Designing a minibinder against a bacterial nucleotidyltransferase domain

Our target was a bacterial protein containing a nucleotidyltransferase domain. The site combined a helical stretch bearing Phe and several Arg side chains with neighbouring strands and loops, where acidic residues lay alongside hydrophobic ones. Every structure and binding effect here was computed, and only experiments could confirm them.

The target sequence: MAEKRTSIKKIAQTYVAALKKSHIHVLKAYLFGSYAQHRFSENSDIDIAIVSNDFSGNRFSDRRLIVPLRRSIDKRIDPLPYRPEDFNESDPLVSAILKTGIQIDQ

The starting binder, 72 residues long: SRTELLDEILDRMGPAYRNPPAVLDPLYAAYRIARADPSLIRRFVRRARFAEDQLPPEARERARAFAEELLQ

A model of the two together, with the target as the first chain:
């Protein structure tokens, strides 16, 4: 029960805090996927969208900046880095995140 | 782990997006991993959709087809 959504939100908040300490200016962050929809198993990914102007916009190389930080926090974290201009409802994945995701307070 | 291998394969496509074989081969390898391990299907599909607009047209079509097959 305490390990459920509330605990996962705290893990996501800890990850966002770690990004800030690594000098990523996080404009917005969203928990989405199975944990946001309360439909998870014990090994489900913790899906986090991260919006920042510090990302280059290359969706492959930007992950290299932020994926290693999960190792000391929780290996289930799967972060998706977005530039602000790419985080809009014309993208079907972003539309789903905005509809069903949980915004992570900073 | 298989999750880490999948991530590494998919992340390699970024440097090779201007070389069709260098994008298609990793894409197919990632698909085979997800096909062999159903717990990774959603991870593959999410990563493919996340990268979709930055894939060359042929790789985009292959990624869509792989995702549709895996989700059946």
């Amino acid at each position: 029960m305490a390990e459920k959504r509330t605990s996962i939100k705290k893990i996501a908040q800890t990850y966002v805090a770690a990004l800030k300490k690594s000098h990523i200016h996080v404009l917005k962050a969203y928990l989405f996927g199975s944990y946001a929809q309360h439909r998870f198993s014990e090994n489900s990914d913790i899906d986090i969208a991260i919006v920042s102007n510090d990302f280059s916009g290359n969706r492959f190389s930007d992950r290299r900046l932020i994926v290693p930080l999960r190792r000391s926090i929780d290996k289930r974290i799967d972060p998706l880095p977005y530039r602000p201009e790419d985080f809009n409802e014309s993208d079907p994945l972003v539309s789903a995140i905005l509809k069903t995701g949980i915004q992570i307070d900073q | 782990s298989r999750t880490e291998l999948l991530d590494e394969i998919l992340d390699r496509m970024g440097p090779a997006y201007r070389n069709p074989p260098a994008v298609l081969d990793p894409l197919y390898a990632a698909y085979r991993i997800a096909r062999a391990d159903p717990s990774l299907i959603r991870r593959f599909v999410r990563r493919a959709r996340f990268a979709e607009d930055q894939l060359p047209p042929e790789a985009r079509e292959r990624a869509r087809a792989f995702a549709e097959e895996l989700l059946q």

This binder approached with two helices. On helix 1, Asp7 and Asp11 paired with the target's Arg63, Asp7 also reached Arg70, and Met13 rested on the target's Phe60. Helix 3 offered Arg43 and Arg46 to the target's aspartates, Phe50 to a largely hydrophobic patch, and Asp53 and Gln54 to the loop around the target's Arg59. We will compare each variant with the incumbent, the best design up to that point.

Variant 1. The R43N/R46H/F50D variant was predicted to lose much of its affinity, and no reliable binding pose emerged. In the incumbent, Arg43 and Arg46 had formed salt bridges with the target's Asp45 and Asp78, Arg46 also with Asp47, while Phe50 lay against the target's Arg59, Leu80, Pro81 and Tyr82. Two positive charges were removed and a carboxylate was offered to a greasy patch, so any of the three substitutions could have been responsible.

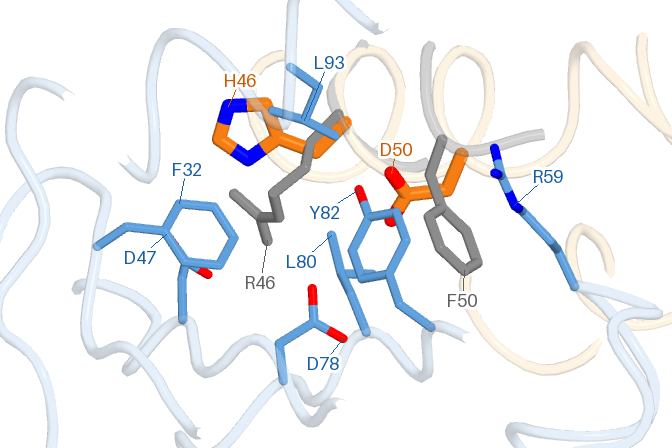
R46H and F50D overlaid on the earlier pose near the target's Asp47, Asp78, Leu80 and Tyr82, with old side chains gray, new ones orange and target residues blue. In every panel, a dashed line is a polar contact in that particular model; the description keeps to bonds found in a majority of the models.

Variant 2. The predicted outcome of L10V/D53E/Q54R for engagement of the target was a large loss, again without a dependable pose. The binder's Leu10 had only grazed the target's Phe60, Asp53 had paired with Arg59, and Gln54 had hydrogen-bonded to the backbone of Gly57 and Arg59. Putting an arginine beside the target's Arg59 seemed the likeliest problem, although it was never tested alone.

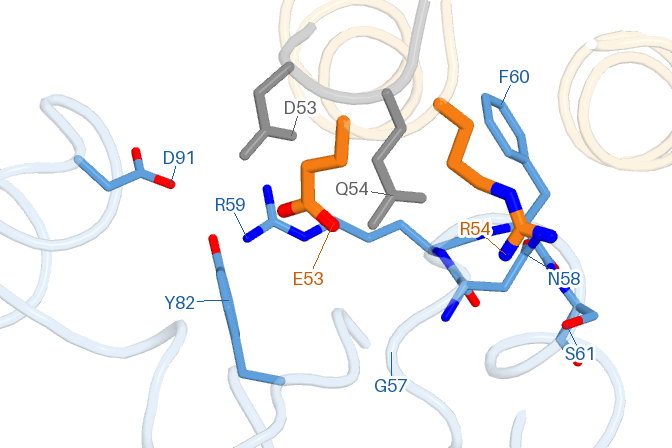
Q54R and D53E overlaid on the earlier pose, beside the target's Gly57, Arg59 and Phe60.

Variant 3. With M13I/R47Q, the binder was a far weaker predicted hit than the incumbent and could not be placed with confidence. Met13 had leaned on the target's Phe60, which a shorter, branched isoleucine might reach less easily. The binder's Arg47 had lain against the target's Arg63, so removing it should have eased a repulsion, but any such benefit did not show in this pair.

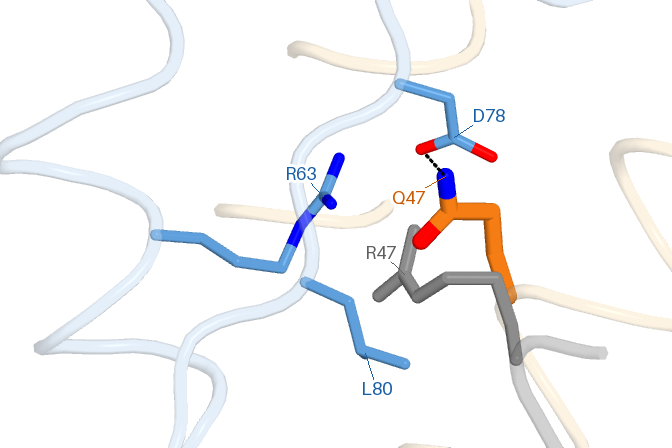
R47Q with the target's Arg63, Asp78 and Leu80.

Variant 4. As a variant of the incumbent, D53K was predicted to be a weaker binder, and its pose was uncertain. Asp53, on helix 3, had made a salt bridge with the target's Arg59. Lysine reversed the charge, presumably turning that attraction into repulsion.

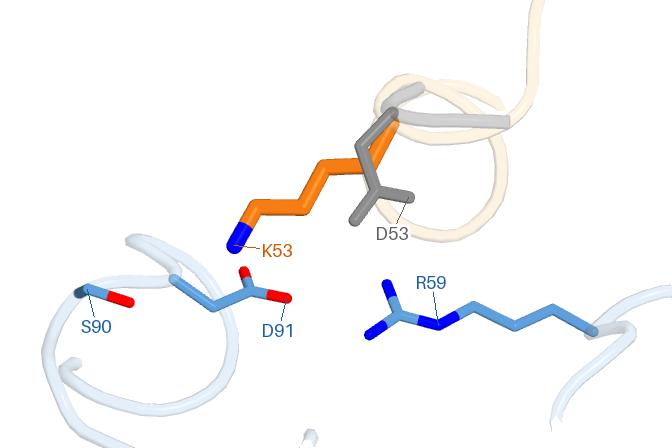
D53K near the target's Arg59, Ser90 and Asp91.

Variant 5. The D11W variant lost a great deal of computed affinity and had no trustworthy pose. The substitution exchanged helix 1's salt bridge from Asp11 to the target's Arg63 for a large neutral ring. Either the missing charge or the added bulk could have explained the result.

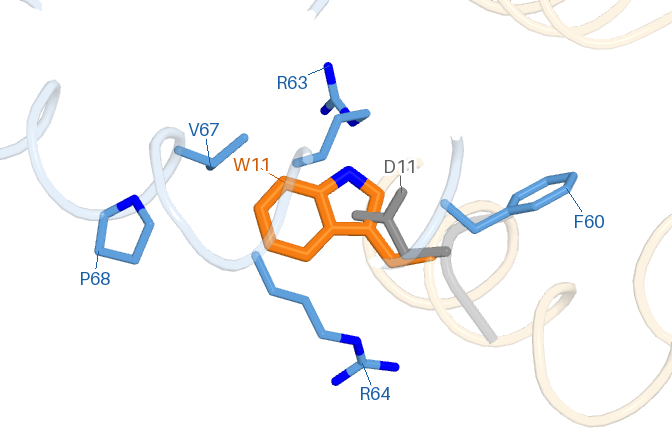
D11W overlaid on the earlier pose, among the target's Phe60, Arg63, Arg64 and Val67.

Variant 6. For R46Q, the modelled outcome was a large loss of engagement, with no convincing pose. Here we had one of the first variant's positions in isolation. Arg46 had bridged to the target's Asp45, Asp47 and Asp78 while lying against Phe32 and Leu80. Glutamine could still offer hydrogen bonds, but it was shorter and uncharged, which suggested that this acidic cluster needed a long, positive partner.

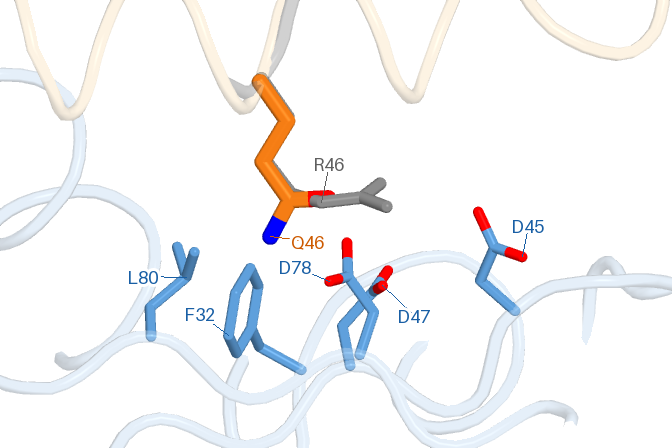
R46Q overlaid on the earlier pose, facing the target's Phe32, Asp45, Asp47, Asp78 and Leu80.

Variant 7. The binder with A51M/D53P was a far stronger predicted hit and became the incumbent. Met51 touched the target's Phe60, as Ala51 had, but with a longer, flexible side chain that could plausibly cover more of the ring. Pro53 gave up the salt bridge to Arg59 and only brushed the target's Arg59 and Asp91. That bridge was therefore dispensable in this combination, so the earlier trouble with lysine may have owed more to its positive charge. We could not divide the credit between methionine and proline, and both were carried forward.

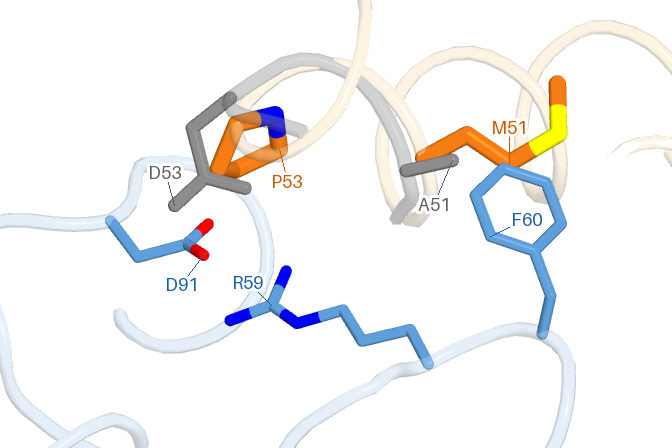
A51M and D53P beside the target's Arg59, Phe60 and Asp91.

Variant 8. On its own, R47Q was predicted to bind more weakly than the new incumbent. Locally it looked attractive, because Gln47 stayed against the target's Arg63, removed the like-charge pairing and hydrogen-bonded to both Arg63 and Asp78. However, the binder's Arg43 lost its salt bridge to Asp78, although it picked up other contacts with the target's Asp45 and the backbone of Arg76. Perhaps the new hydrogen bonds did not repay that rearrangement of the charged network.

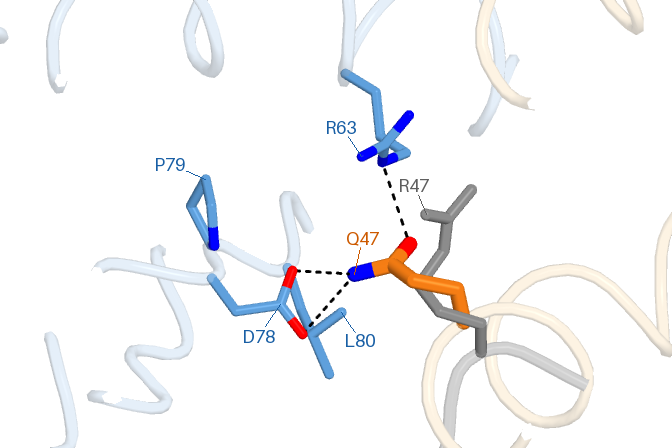
R47Q among the target's Arg63, Asp78, Pro79 and Leu80.

Variant 9. The D11I variant suffered a steep fall in predicted affinity, and its placement was unreliable. Like tryptophan, isoleucine could not replace Asp11's salt bridge to the target's Arg63. Since two hydrophobic residues of quite different size had now fared badly, the lost charge seemed a better explanation than bulk alone.

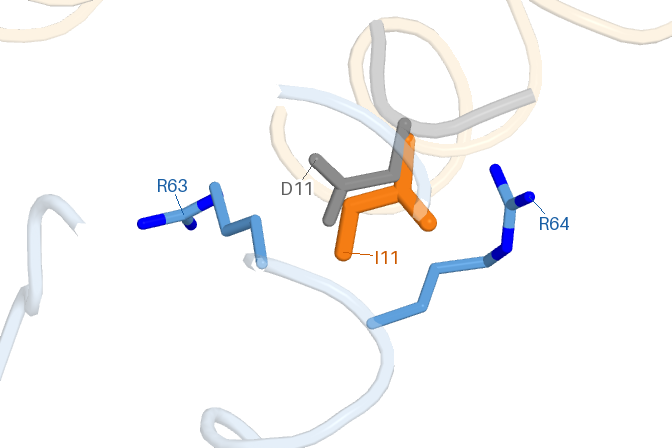
D11I overlaid on the earlier pose, next to the target's Arg63 and Arg64.

Variant 10. The computed outcome of F50Y was an improvement in engagement, and this variant took over as incumbent. Tyr50 preserved the phenylalanine's contacts with the target's Arg59, Leu80, Pro81 and Tyr82, along with the backbone hydrogen bond to Arg59. It added a hydrogen bond to the backbone of Pro81, while the binder's Gln54 and Leu55 came to rest against Phe60. The likely advantage was that the hydroxyl found a polar partner without sacrificing the fit of the ring.

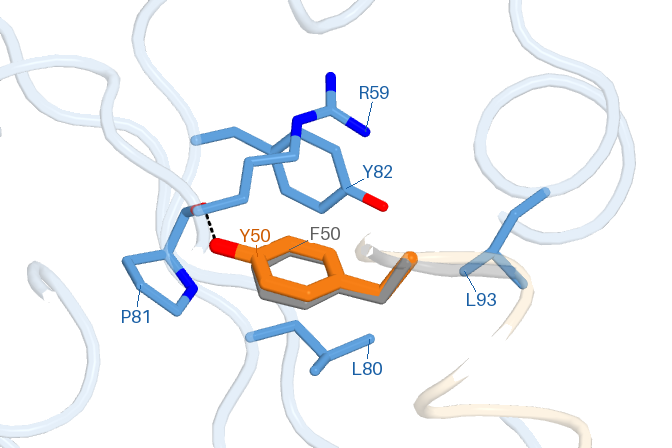
F50Y against the target's Arg59, Leu80, Pro81, Tyr82 and Leu93.

Variant 11. With D11I/D25R, the binder was a much weaker hit in the predictions. This time there was a pose to inspect. Asp11 had made its salt bridge to the target's Arg63 and a backbone hydrogen bond to Arg64, whereas Ile11 held no steady contact. The binder's Arg43 also let go of the target's Asp78, which paired with Arg47 instead. Position 25, on helix 2, made no lasting contact as either residue, so the loss probably came from position 11 again.

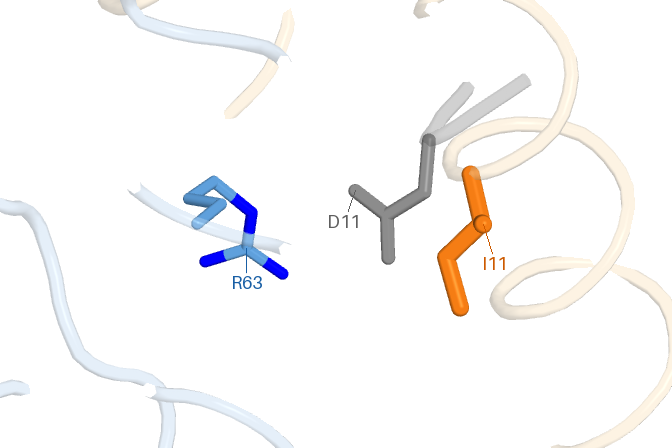
D11I beside the target's Arg63.

Variant 12. Relative to the incumbent, R46H/Y50F was expected to be a far weaker binder, and no clear pose was found. Histidine, short and mostly neutral, was a poor substitute for Arg46 among the target's Asp45, Asp47 and Asp78. Phenylalanine removed the hydroxyl that could bond to Pro81. Since Phe50 had supported a pose in earlier incumbents, position 46 was the more likely source of the damage.

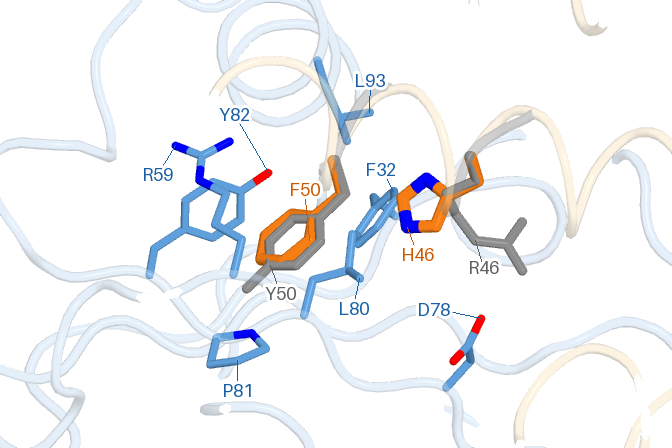
R46H and Y50F overlaid on the earlier pose, near the target's Phe32, Asp78, Leu80 and Pro81.

Variant 13. The R43Y/Y50S variant shed much of its modelled affinity and lacked a credible pose. Tyrosine could not reproduce Arg43's salt bridges to the target's Asp45 and Asp78. Serine kept a hydroxyl at position 50 but had no ring to lay across Leu80, Pro81 and Tyr82, and was probably too short to reach the same backbone partner. The two effects could not be separated.

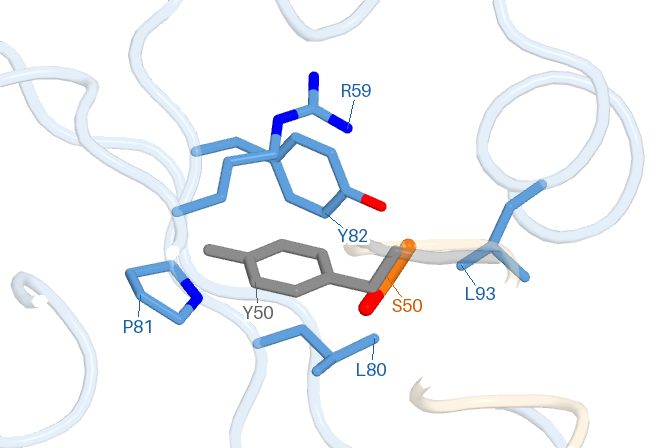
Y50S overlaid on the earlier pose, facing the target's Arg59, Leu80, Pro81 and Tyr82.

Variant 14. For E4D/Y17L/L24I, the predicted outcome was improved engagement, and all three substitutions passed into the incumbent. None of the original residues had touched the target consistently. Now, on helix 1, Asp4 formed a salt bridge with the target's Arg70 and Leu17 settled against Phe60, while Ile24 on helix 2 still made no steady contact. The binder's Asp11 gained contact with Arg64, and Tyr50 with Arg63. In exchange, Gln54 and Leu55 left Phe60, and the binder's Arg12 came near the like-charged Arg64. A more fully engaged helix 1 was a reasonable explanation, though no single substitution could claim the gain.

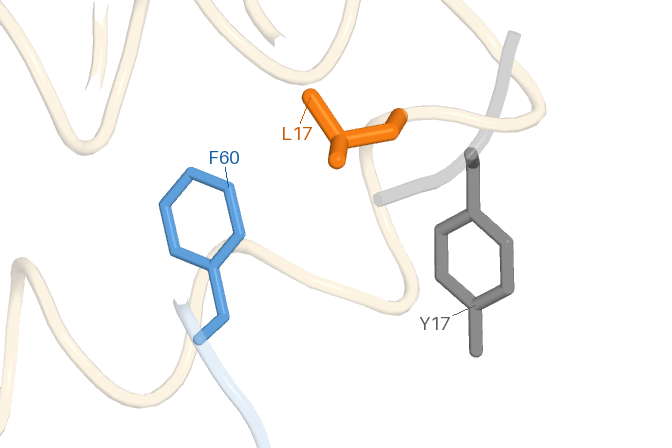
Y17L next to the target's Phe60.

Variant 15. The binder with D4E/D7E/R43P was a far weaker computed hit, with no well-defined pose. Asp4 had paired with the target's Arg70, and Asp7 with both Arg63 and Arg70. Glutamates kept those charges but lengthened their reach. Proline removed Arg43's bridges to the target's Asp45 and Asp78 and might also have distorted helix 3. It was the more drastic change, but this result could not clear the glutamates.

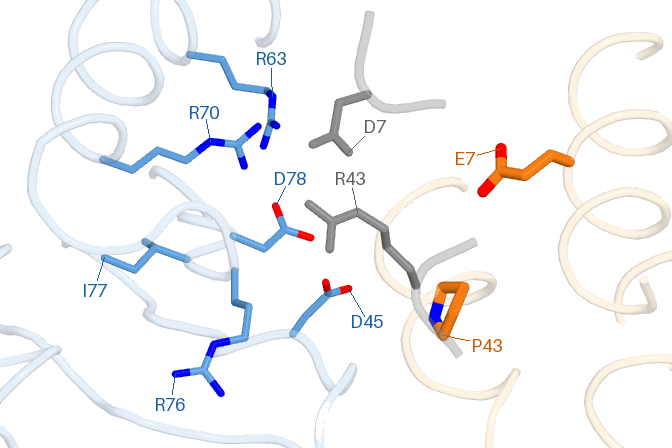
R43P and D7E near the target's Asp45, Arg63, Arg70 and Asp78.

Variant 16. As a variant of the incumbent, R47Q/Y50F was predicted to bind much more weakly, and the binder shifted on the target. Arg47 had lain against the target's Arg63, but Gln47 only skimmed Asp78. Phe50 lost the tyrosine's hydrogen bonds and broad contact, keeping just a light touch on the target's Arg59 and Leu93. The binder's Asp11 also came away from Arg64. Glutamine and phenylalanine had each been the poorer choice in earlier single comparisons, and together they apparently failed to hold helix 3 in place.

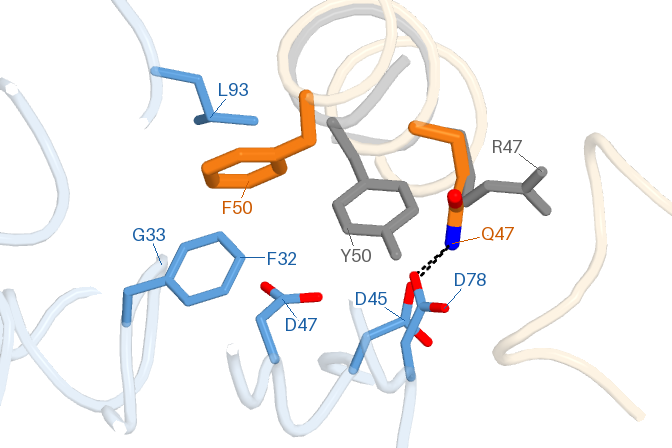
Y50F and R47Q, with the old binder overlaid on the new pose, near the target's Phe32, Asp45, Asp47, Asp78 and Leu93.

That left variant 14 as the best design overall. It differed from the start by E4D/Y17L/L24I/F50Y/A51M/D53P, and it was predicted to bind far better, with a confidently modelled interface.

The final sequence: SRTDLLDEILDRMGPALRNPPAVIDPLYAAYRIARADPSLIRRFVRRARYMEPQLPPEARERARAFAEELLQ

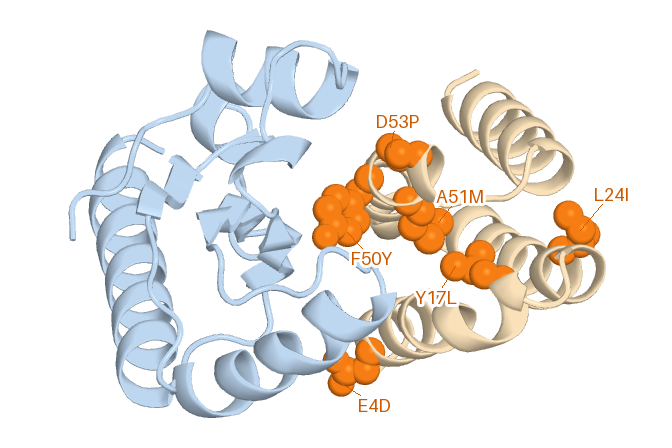
The whole final complex, with the target pale blue, the binder pale orange and the side chains that differ from the start as orange spheres.

So what did this target want? The predictions favored matching its two charged regions. Aspartates at binder positions 4, 7 and 11 faced the target's Arg63 and Arg70, and arginines at 43 and 46 faced the cluster of Asp45, Asp47 and Asp78. The evidence was firmest for Asp11 and Arg46, since the other three were changed only in combinations. Arg47 was also preferred to glutamine, despite lying beside the target's Arg63.

Alongside those charges, the predictions favored tyrosine at position 50, with its ring on the patch formed by the target's Leu80, Pro81 and Tyr82 and a hydrogen bond to the backbone there. The best design surrounded the target's Phe60 with hydrophobic Met13, Leu17 and Met51, kept Gln54 bonded to the loop at Gly57 and Arg59, and carried proline at 53, although none of these choices was tested alone. The things to avoid, by these computations, were hydrophobic residues at 11, loss of the arginine at 46 and, more tentatively, a small polar residue at 50 or added positive charge beside the target's Arg59.